Antibody mutations at the surface of a TrfB repressor domain

The target is a TrfB transcriptional repressor protein domain-containing protein from Pseudomonadota, and the sequence used here may be just one domain of it. The binding site combines helical surface with two loops, mixing charged and nonpolar side chains.

Target sequence: MAKTPTMTADEFEALRPRLRRLALDTVDIARAVLVDGMTPPDVAARYGMTRQRVHGIVKRFRAAAQEVPTGWRRVEVWLPPEMAAQVKAMADKARSDHASSGSSGVSE

The binder is an antibody Fv with a heavy variable domain (VH) and a light variable domain (VL). Its starting sequence is: VH: QITLKESGPTLVKPTQTLTLTCTVSGFSLTSYTIHWIRQPPGKALEWLGVIYDKGEIGYNAAFMSRLTITKDNSKNQVVLTMNNMDPVDTATYYCARSEPGRGASDYWGQGTLVTVSS VL: DIQMTQSPSSLSASVGDRVTITCKASQDLDYDLAWYQQKPGKAPKLLIYDDDALHTGVPDRFSGSGYGTDFTFTISSLQPEDIATYFCQQYLFYPYTFGQGTKLEIK

Residues are numbered sequentially along each chain, rather than by an antibody scheme. All structures and binding outcomes here come from computation, and none has been measured. Each candidate is made from, and compared with, the best design so far, called the parent sequence.

Q: VL Asp32 lies against target Arg53 and forms a salt bridge with it. Does VL D32Y make the association less stable?

A: Yes, the predicted association is less stable, so the parent sequence stays. The candidate cannot be placed reliably on the target, leaving its contacts unknown. Tyrosine is bulky and uncharged, so losing the charge pairing is a plausible cause.

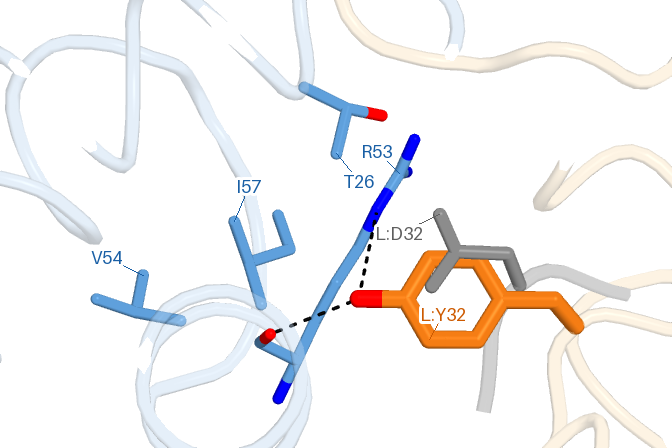
VL D32Y is shown with the old side chain in gray, the new one in orange, and target Thr26, Arg53, Val54 and Ile57 in blue. Throughout, dashed lines are the polar contacts of just the one model drawn; the description keeps to bonds found in a majority of the models.

Q: VL Asp50 rests against target Thr50 and Arg53, hydrogen-bonding to the threonine's side chain and backbone and forming a salt bridge with the arginine. VL Asp52 only grazes target Gln52. Is VL D50N with VL D52M an upgrade?

A: No, it is a large predicted downgrade and is dropped. No dependable bound structure emerges. Asparagine keeps aspartate's shape but cannot make a salt bridge, which makes D50N the likelier culprit, though the two mutations are not separated.

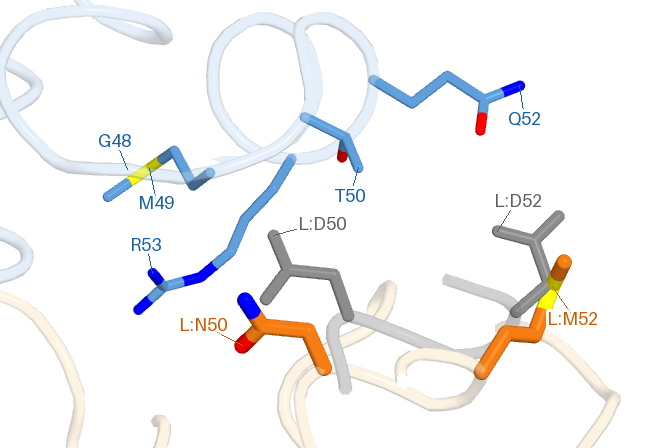
VL D50N and D52M appear with target Thr50, Gln52 and Arg53.

Q: VH Tyr52 contacts target Leu24 and Asp25, hydrogen-bonding to the latter's backbone. VL Leu92 sits against target Leu22 and Thr26 and shares a backbone hydrogen bond with target Ala23. Could VH Y52T with VL L92T cost the binder some grip?

A: Yes, the modelled grip loosens greatly, and neither mutation is kept. The bound position is too uncertain to read contacts from. Threonine is shorter than both residues it replaces, so packing may suffer at either site.

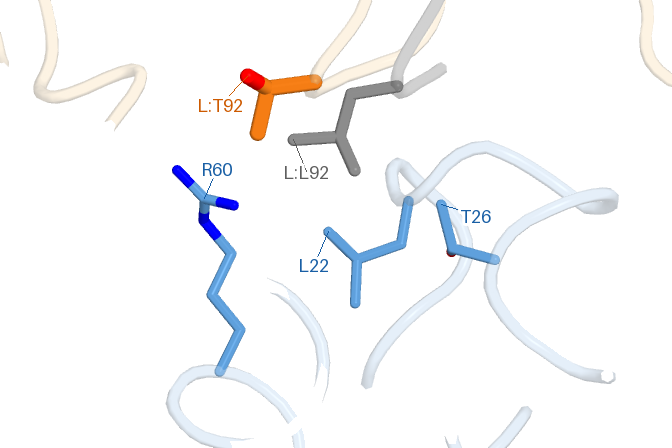
VL L92T is shown near target Leu22, Thr26 and Arg60.

Q: VL Tyr94 touches target Ala23 and Leu24 and hydrogen-bonds to the backbones of target Arg21 and Leu24. VL Tyr96 touches target Ala23 and hydrogen-bonds to target Asp25. How would binding shift with VL Y94W and Y96W?

A: It is predicted to stay about level, and the parent sequence stands. Both tryptophans preserve the packing, and VL Trp96 also lies against target Asp25. The tyrosines' bonds to target Leu24 and Asp25 go, while VH Tyr52 and the VH Gly101 backbone gain bonds to that aspartate. These changes may cancel out.

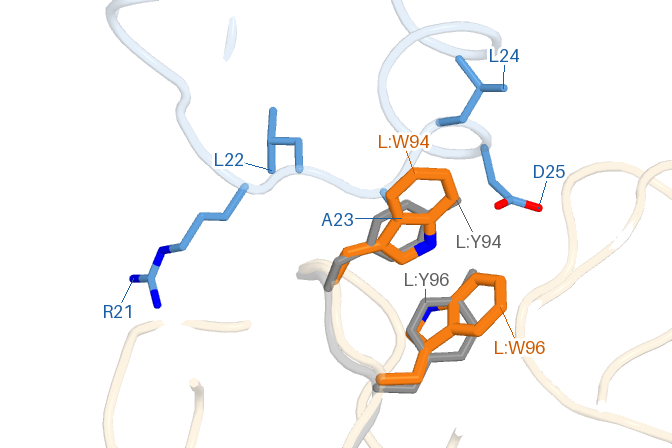
VL Y94W and Y96W appear beside target Arg21 through Asp25.

Q: VH Gly101, in the third heavy-chain binding loop, makes only a backbone hydrogen bond to target Arg53. Does VH G101L make the binder bind better?

A: Yes, predicted binding goes up, and this candidate becomes the parent sequence. Leucine keeps the backbone bond and reaches target Asp25, Ile29 and Tyr47. VH Arg102 gains contacts with target Gly48 and Arg53, and the VL Leu92 backbone bonds to target Thr26. The leucine probably helps by covering nonpolar surface that glycine leaves bare.

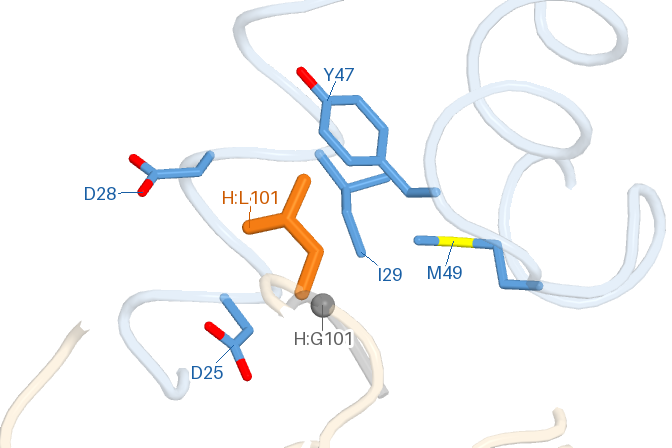
VH G101L is shown with target Asp25, Asp28, Ile29, Tyr47 and Met49.

Q: In the second light-chain binding loop, VL Asp51 brushes target Gln52, and VL Asp52 brushes target Thr50 and Gln52. Do VL D51A and D52T make the association less stable?

A: No, the computed association becomes more stable, and both join the parent sequence. VL Ala51 has no lasting target contact, and VL Thr52 only skims target Gln52, so the contacts do not explain the gain. Thinning out a crowded run of negative charges might help the loop.

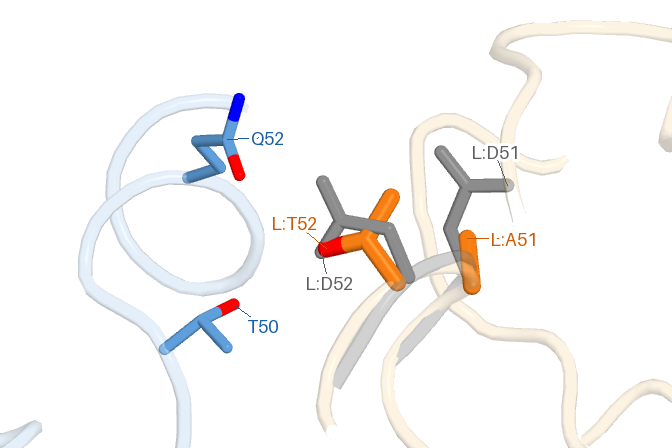
VL D51A and D52T appear with target Thr50 and Gln52.

Q: VL Asp32 pairs with target Arg53. VL Leu92 lies against target Leu22 and Thr26, and its backbone bonds to target Ala23 and Thr26. Is VL D32W with VL L92Q an upgrade?

A: No, the prediction is a steep downgrade, and the pair is discarded. There is no trustworthy model of the contacts. The likely costs are a salt bridge traded for a bulky ring and a nonpolar side chain turned polar, in unknown proportions.

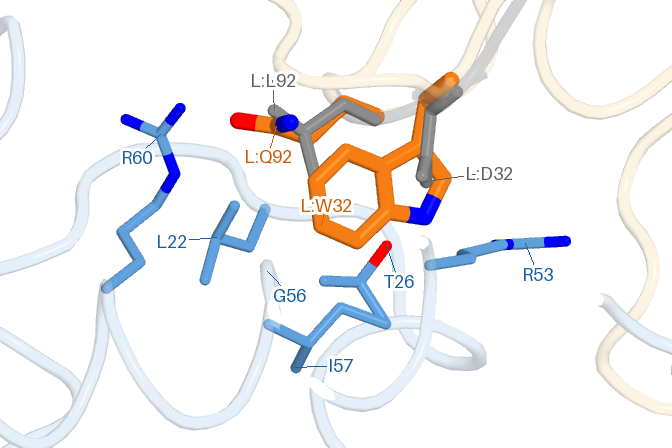
VL D32W and L92Q are shown with target Leu22, Thr26, Arg53, Ile57 and Arg60.

Q: VL Asp32 has its salt bridge to target Arg53, while the framework residue VL Tyr49 just reaches target Gly48 and Met49. Could VL D32E with VL Y49D cost some grip?

A: Yes, the predicted grip loosens, so the parent sequence stays. VL Glu32 keeps the bridge and adds contact with target Ile57, while VL Asp49 makes no consistent contact. VL Tyr91 loses its packing against target Arg53, and VL Leu92 its bond to target Thr26. The longer acid may displace its neighbours, though Y49D could also be responsible.

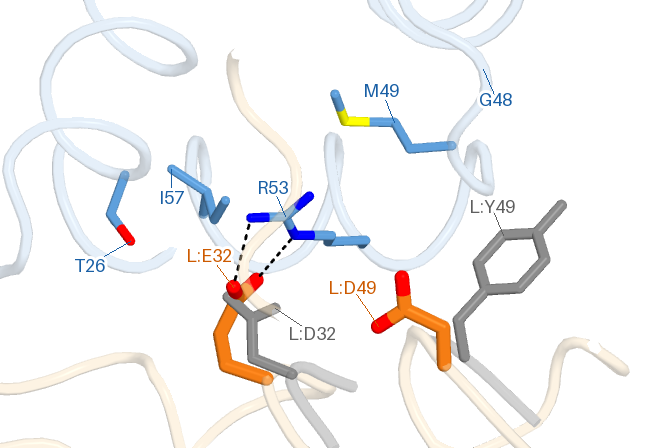
VL D32E and Y49D appear with target Thr26, Gly48, Met49, Arg53 and Ile57.

Q: VL Asp30 touches target Gly56 and forms a salt bridge with target Arg60. VL Phe93 rests on target Arg21 and Leu22. How would binding shift with VL D30L and F93H?

A: Little shift is expected, and neither is adopted. VL Leu30 lies against target Gly56, Ile57 and Arg60, but the salt bridge goes, as does the bond from the VL Asp28 backbone to that arginine. VL His93 keeps the ring's contacts and bonds to the target Arg21 backbone, and VH Leu101 reaches target Met49. The gains plausibly offset the losses.

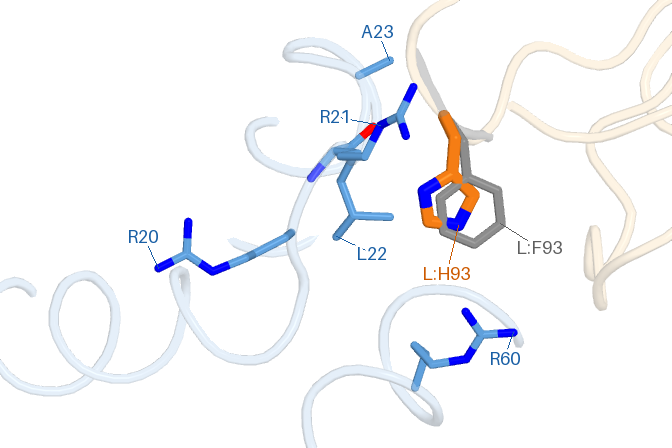
VL F93H is shown near target Arg20, Arg21, Leu22 and Ala23.

Q: VH Leu101 now contacts target Asp25, Asp28, Ile29 and Tyr47, and its backbone bonds to target Arg53. Does VH L101G improve binding?

A: No, modelled binding is far worse, and leucine stays. Glycine retains only the backbone bond. VH Arg102 also stops packing against target Gly48, and VL Leu92 loses its bond to target Thr26. This single reversal suggests that the leucine side chain both supplies packing and steadies other contacts.

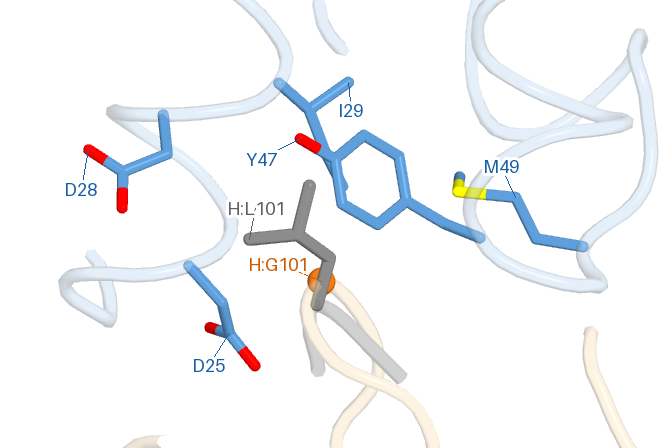
VH L101G appears with target Asp25, Asp28, Ile29, Tyr47 and Met49.

Q: VL Phe93, in the third light-chain binding loop, lies against target Arg21 and Leu22. Does VL F93W make the association less stable?

A: Yes, it is predicted to be less stable, and phenylalanine is retained. Tryptophan touches the same residues, so the contacts offer no explanation. Since histidine is tolerated in a paired change, the larger ring may simply fit less comfortably.

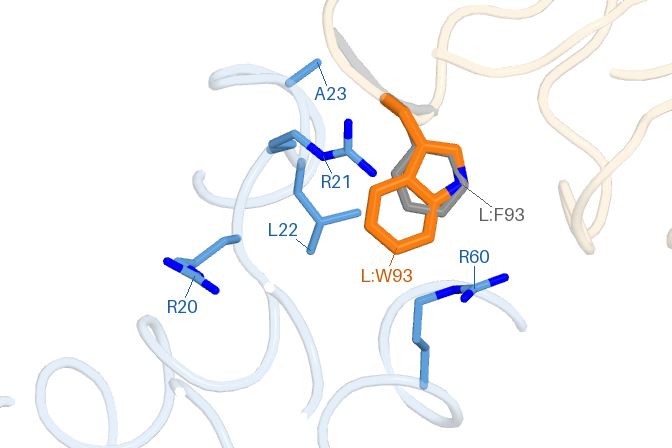
VL F93W is shown beside target Arg20, Arg21, Leu22 and Ala23.

Q: VH Leu101 sits against target Asp25, Asp28, Ile29 and Tyr47, and VL Thr52 grazes target Gln52. Is VH L101W with VL T52D an upgrade?

A: No, it is a large computed downgrade and is set aside. VH Trp101 keeps leucine's contacts and adds target Ala32 and Met49, and VL Asp52 hydrogen-bonds to target Gln52, but VH Arg102 loses its packing against target Gly48. Added contacts need not mean a better fit: the ring may crowd the site, the restored charge may be unfavorable, or both.

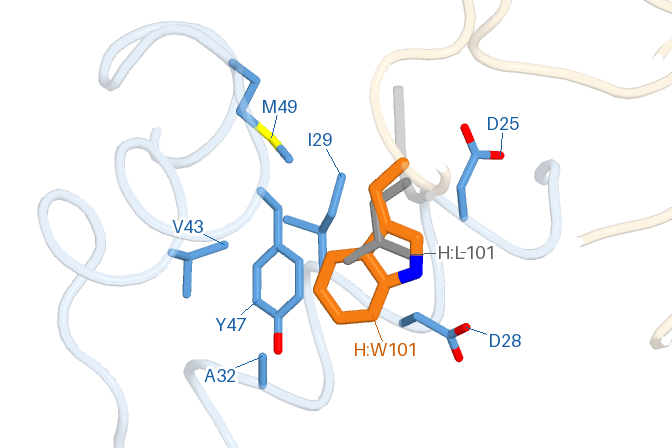
VH L101W appears among target Asp25, Asp28, Ile29, Ala32, Tyr47 and Met49.

Q: VL Leu29 scarcely meets target Arg60. VL Tyr94 lies on target Ala23 and Leu24 and bonds to the backbones of target Arg21 and Leu24. Could VL L29V with VL Y94L cost some grip?

A: No, the predicted grip tightens, and both enter the parent sequence. VL Val29 remains at the fringe of target Arg60. VL Leu94 keeps the backbone bond to target Arg21 and the contact with target Ala23, but gives up target Leu24. The contacts do not account for the gain, and neither mutation can be credited alone.

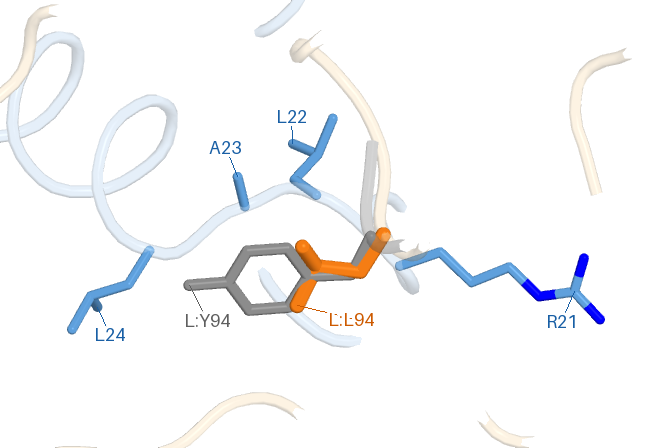
VL Y94L is shown with target Arg21, Leu22, Ala23 and Leu24.

Q: VH Tyr52, in the second heavy-chain binding loop, rests against target Leu24 and Asp25. How would binding shift with VH Y52H?

A: By prediction it would hardly shift, so tyrosine stays. Histidine touches target Leu24 and hydrogen-bonds to target Asp25, while VH Glu56 comes close to the similarly charged target Asp28. The new bond may be balanced by reduced packing and that repulsion.

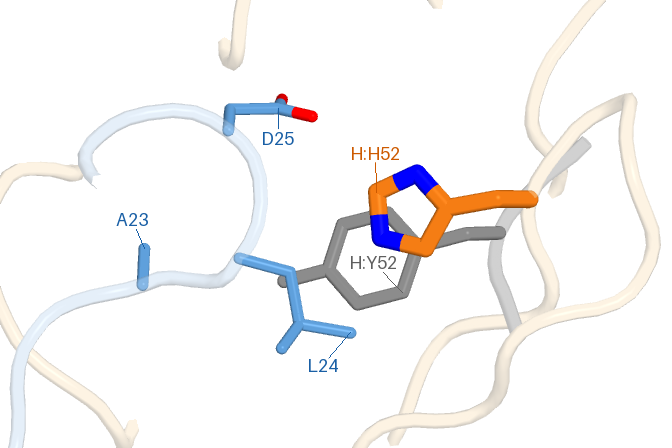
VH Y52H appears beside target Ala23, Leu24 and Asp25.

Q: VH Leu101 contacts target Asp25, Asp28, Ile29, Tyr47 and Met49, and VL Asp32 pairs with target Arg53. Do VH L101N and VL D32Q improve binding?

A: No, predicted binding is much worse, and both are rejected. VH Asn101 keeps its backbone bond but packs only against target Tyr47. VL Gln32 touches target Arg53 and Ile57 and bonds to target Thr26, without a salt bridge. VH Arg102 loses packing against target Gly48, and VL Leu92 exchanges its bond to target Thr26 for contact with target Arg60. Lost nonpolar coverage and lost charge could each contribute.

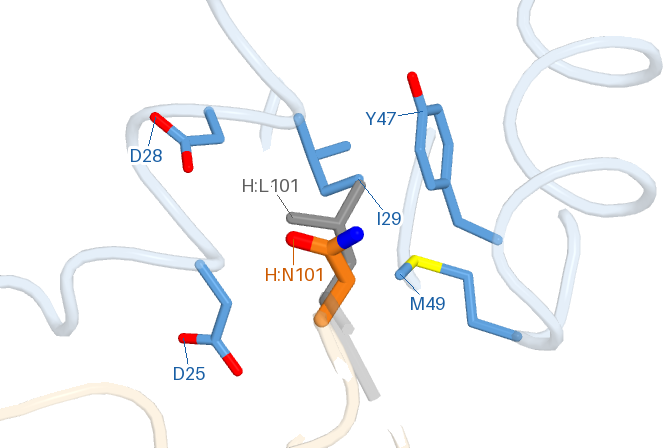
VH L101N is shown with target Asp25, Asp28, Ile29, Tyr47 and Met49.

Q: VH Tyr52 lies on target Leu24 and Asp25, and VL Tyr49 skims target Gly48 and Met49. Do VH Y52L and VL Y49D make the association less stable?

A: Yes, modelled stability falls, and the parent sequence is unchanged. VH Leu52 touches only target Leu24, VL Asp49 has no persistent contact, and the VH Arg102 backbone loses its bond to target Arg53. VH Lys54 gains a salt bridge to target Asp28 but nears target Arg31, while VH Glu56 nears target Asp28. Lost packing and like-charge repulsion may outweigh the new bridge. Both candidates carrying Y49D fare worse, but neither isolates it.

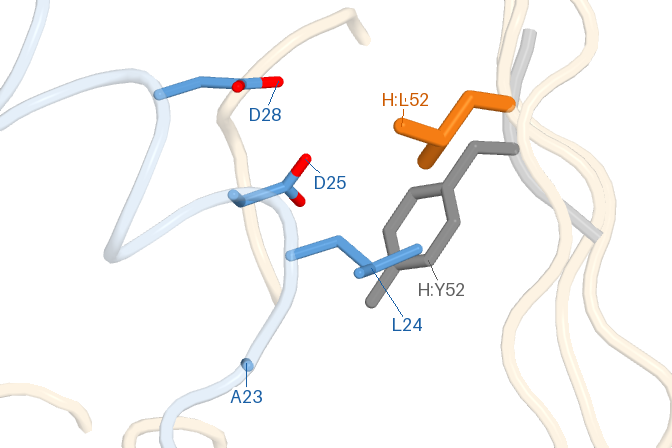
VH Y52L appears with target Ala23, Leu24, Asp25 and Asp28.

The best design overall carries VH G101L together with VL L29V, D51A, D52T and Y94L. It is predicted to bind far better than the start, and its interface is modelled with confidence.

Final sequence: VH: QITLKESGPTLVKPTQTLTLTCTVSGFSLTSYTIHWIRQPPGKALEWLGVIYDKGEIGYNAAFMSRLTITKDNSKNQVVLTMNNMDPVDTATYYCARSEPLRGASDYWGQGTLVTVSS VL: DIQMTQSPSSLSASVGDRVTITCKASQDVDYDLAWYQQKPGKAPKLLIYDATALHTGVPDRFSGSGYGTDFTFTISSLQPEDIATYFCQQYLFLPYTFGQGTKLEIK

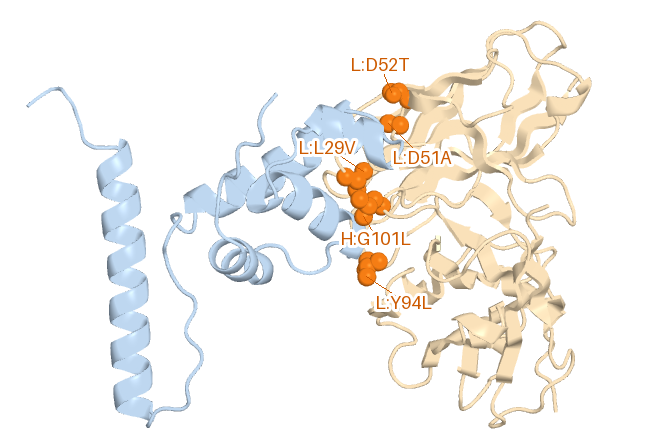
The whole final complex is shown with the target in pale blue, the binder in pale orange, and side chains that differ from the start as orange spheres.

The predictions favor a binder that surrounds target Arg53, with aspartates at VL 32 and 50 for salt bridges and tyrosines at VL 31 and 91 for packing. They also favor a medium-sized nonpolar side chain at VH 101, where leucine covers the patch around target Ile29 and Tyr47. Along target Arg21 to Ala23, the preferred design combines nonpolar packing and backbone hydrogen bonds through VL Leu92, Phe93 and Leu94. At VH 52, either a tyrosine or a histidine ring serves against target Leu24 and Asp25, and uncharged VL Ala51 and Thr52 are favored as a pair.

The clearest things to avoid, each judged from a single mutation, are glycine at VH 101, tyrosine at VL 32 and tryptophan at VL 93. With less certainty, because they come in pairs, the predictions also disfavor other replacements of VL Asp32 or Asp50, polar side chains at VL 92, tryptophan or asparagine at VH 101, loss of the ring at VH 52, and aspartate at VL 49.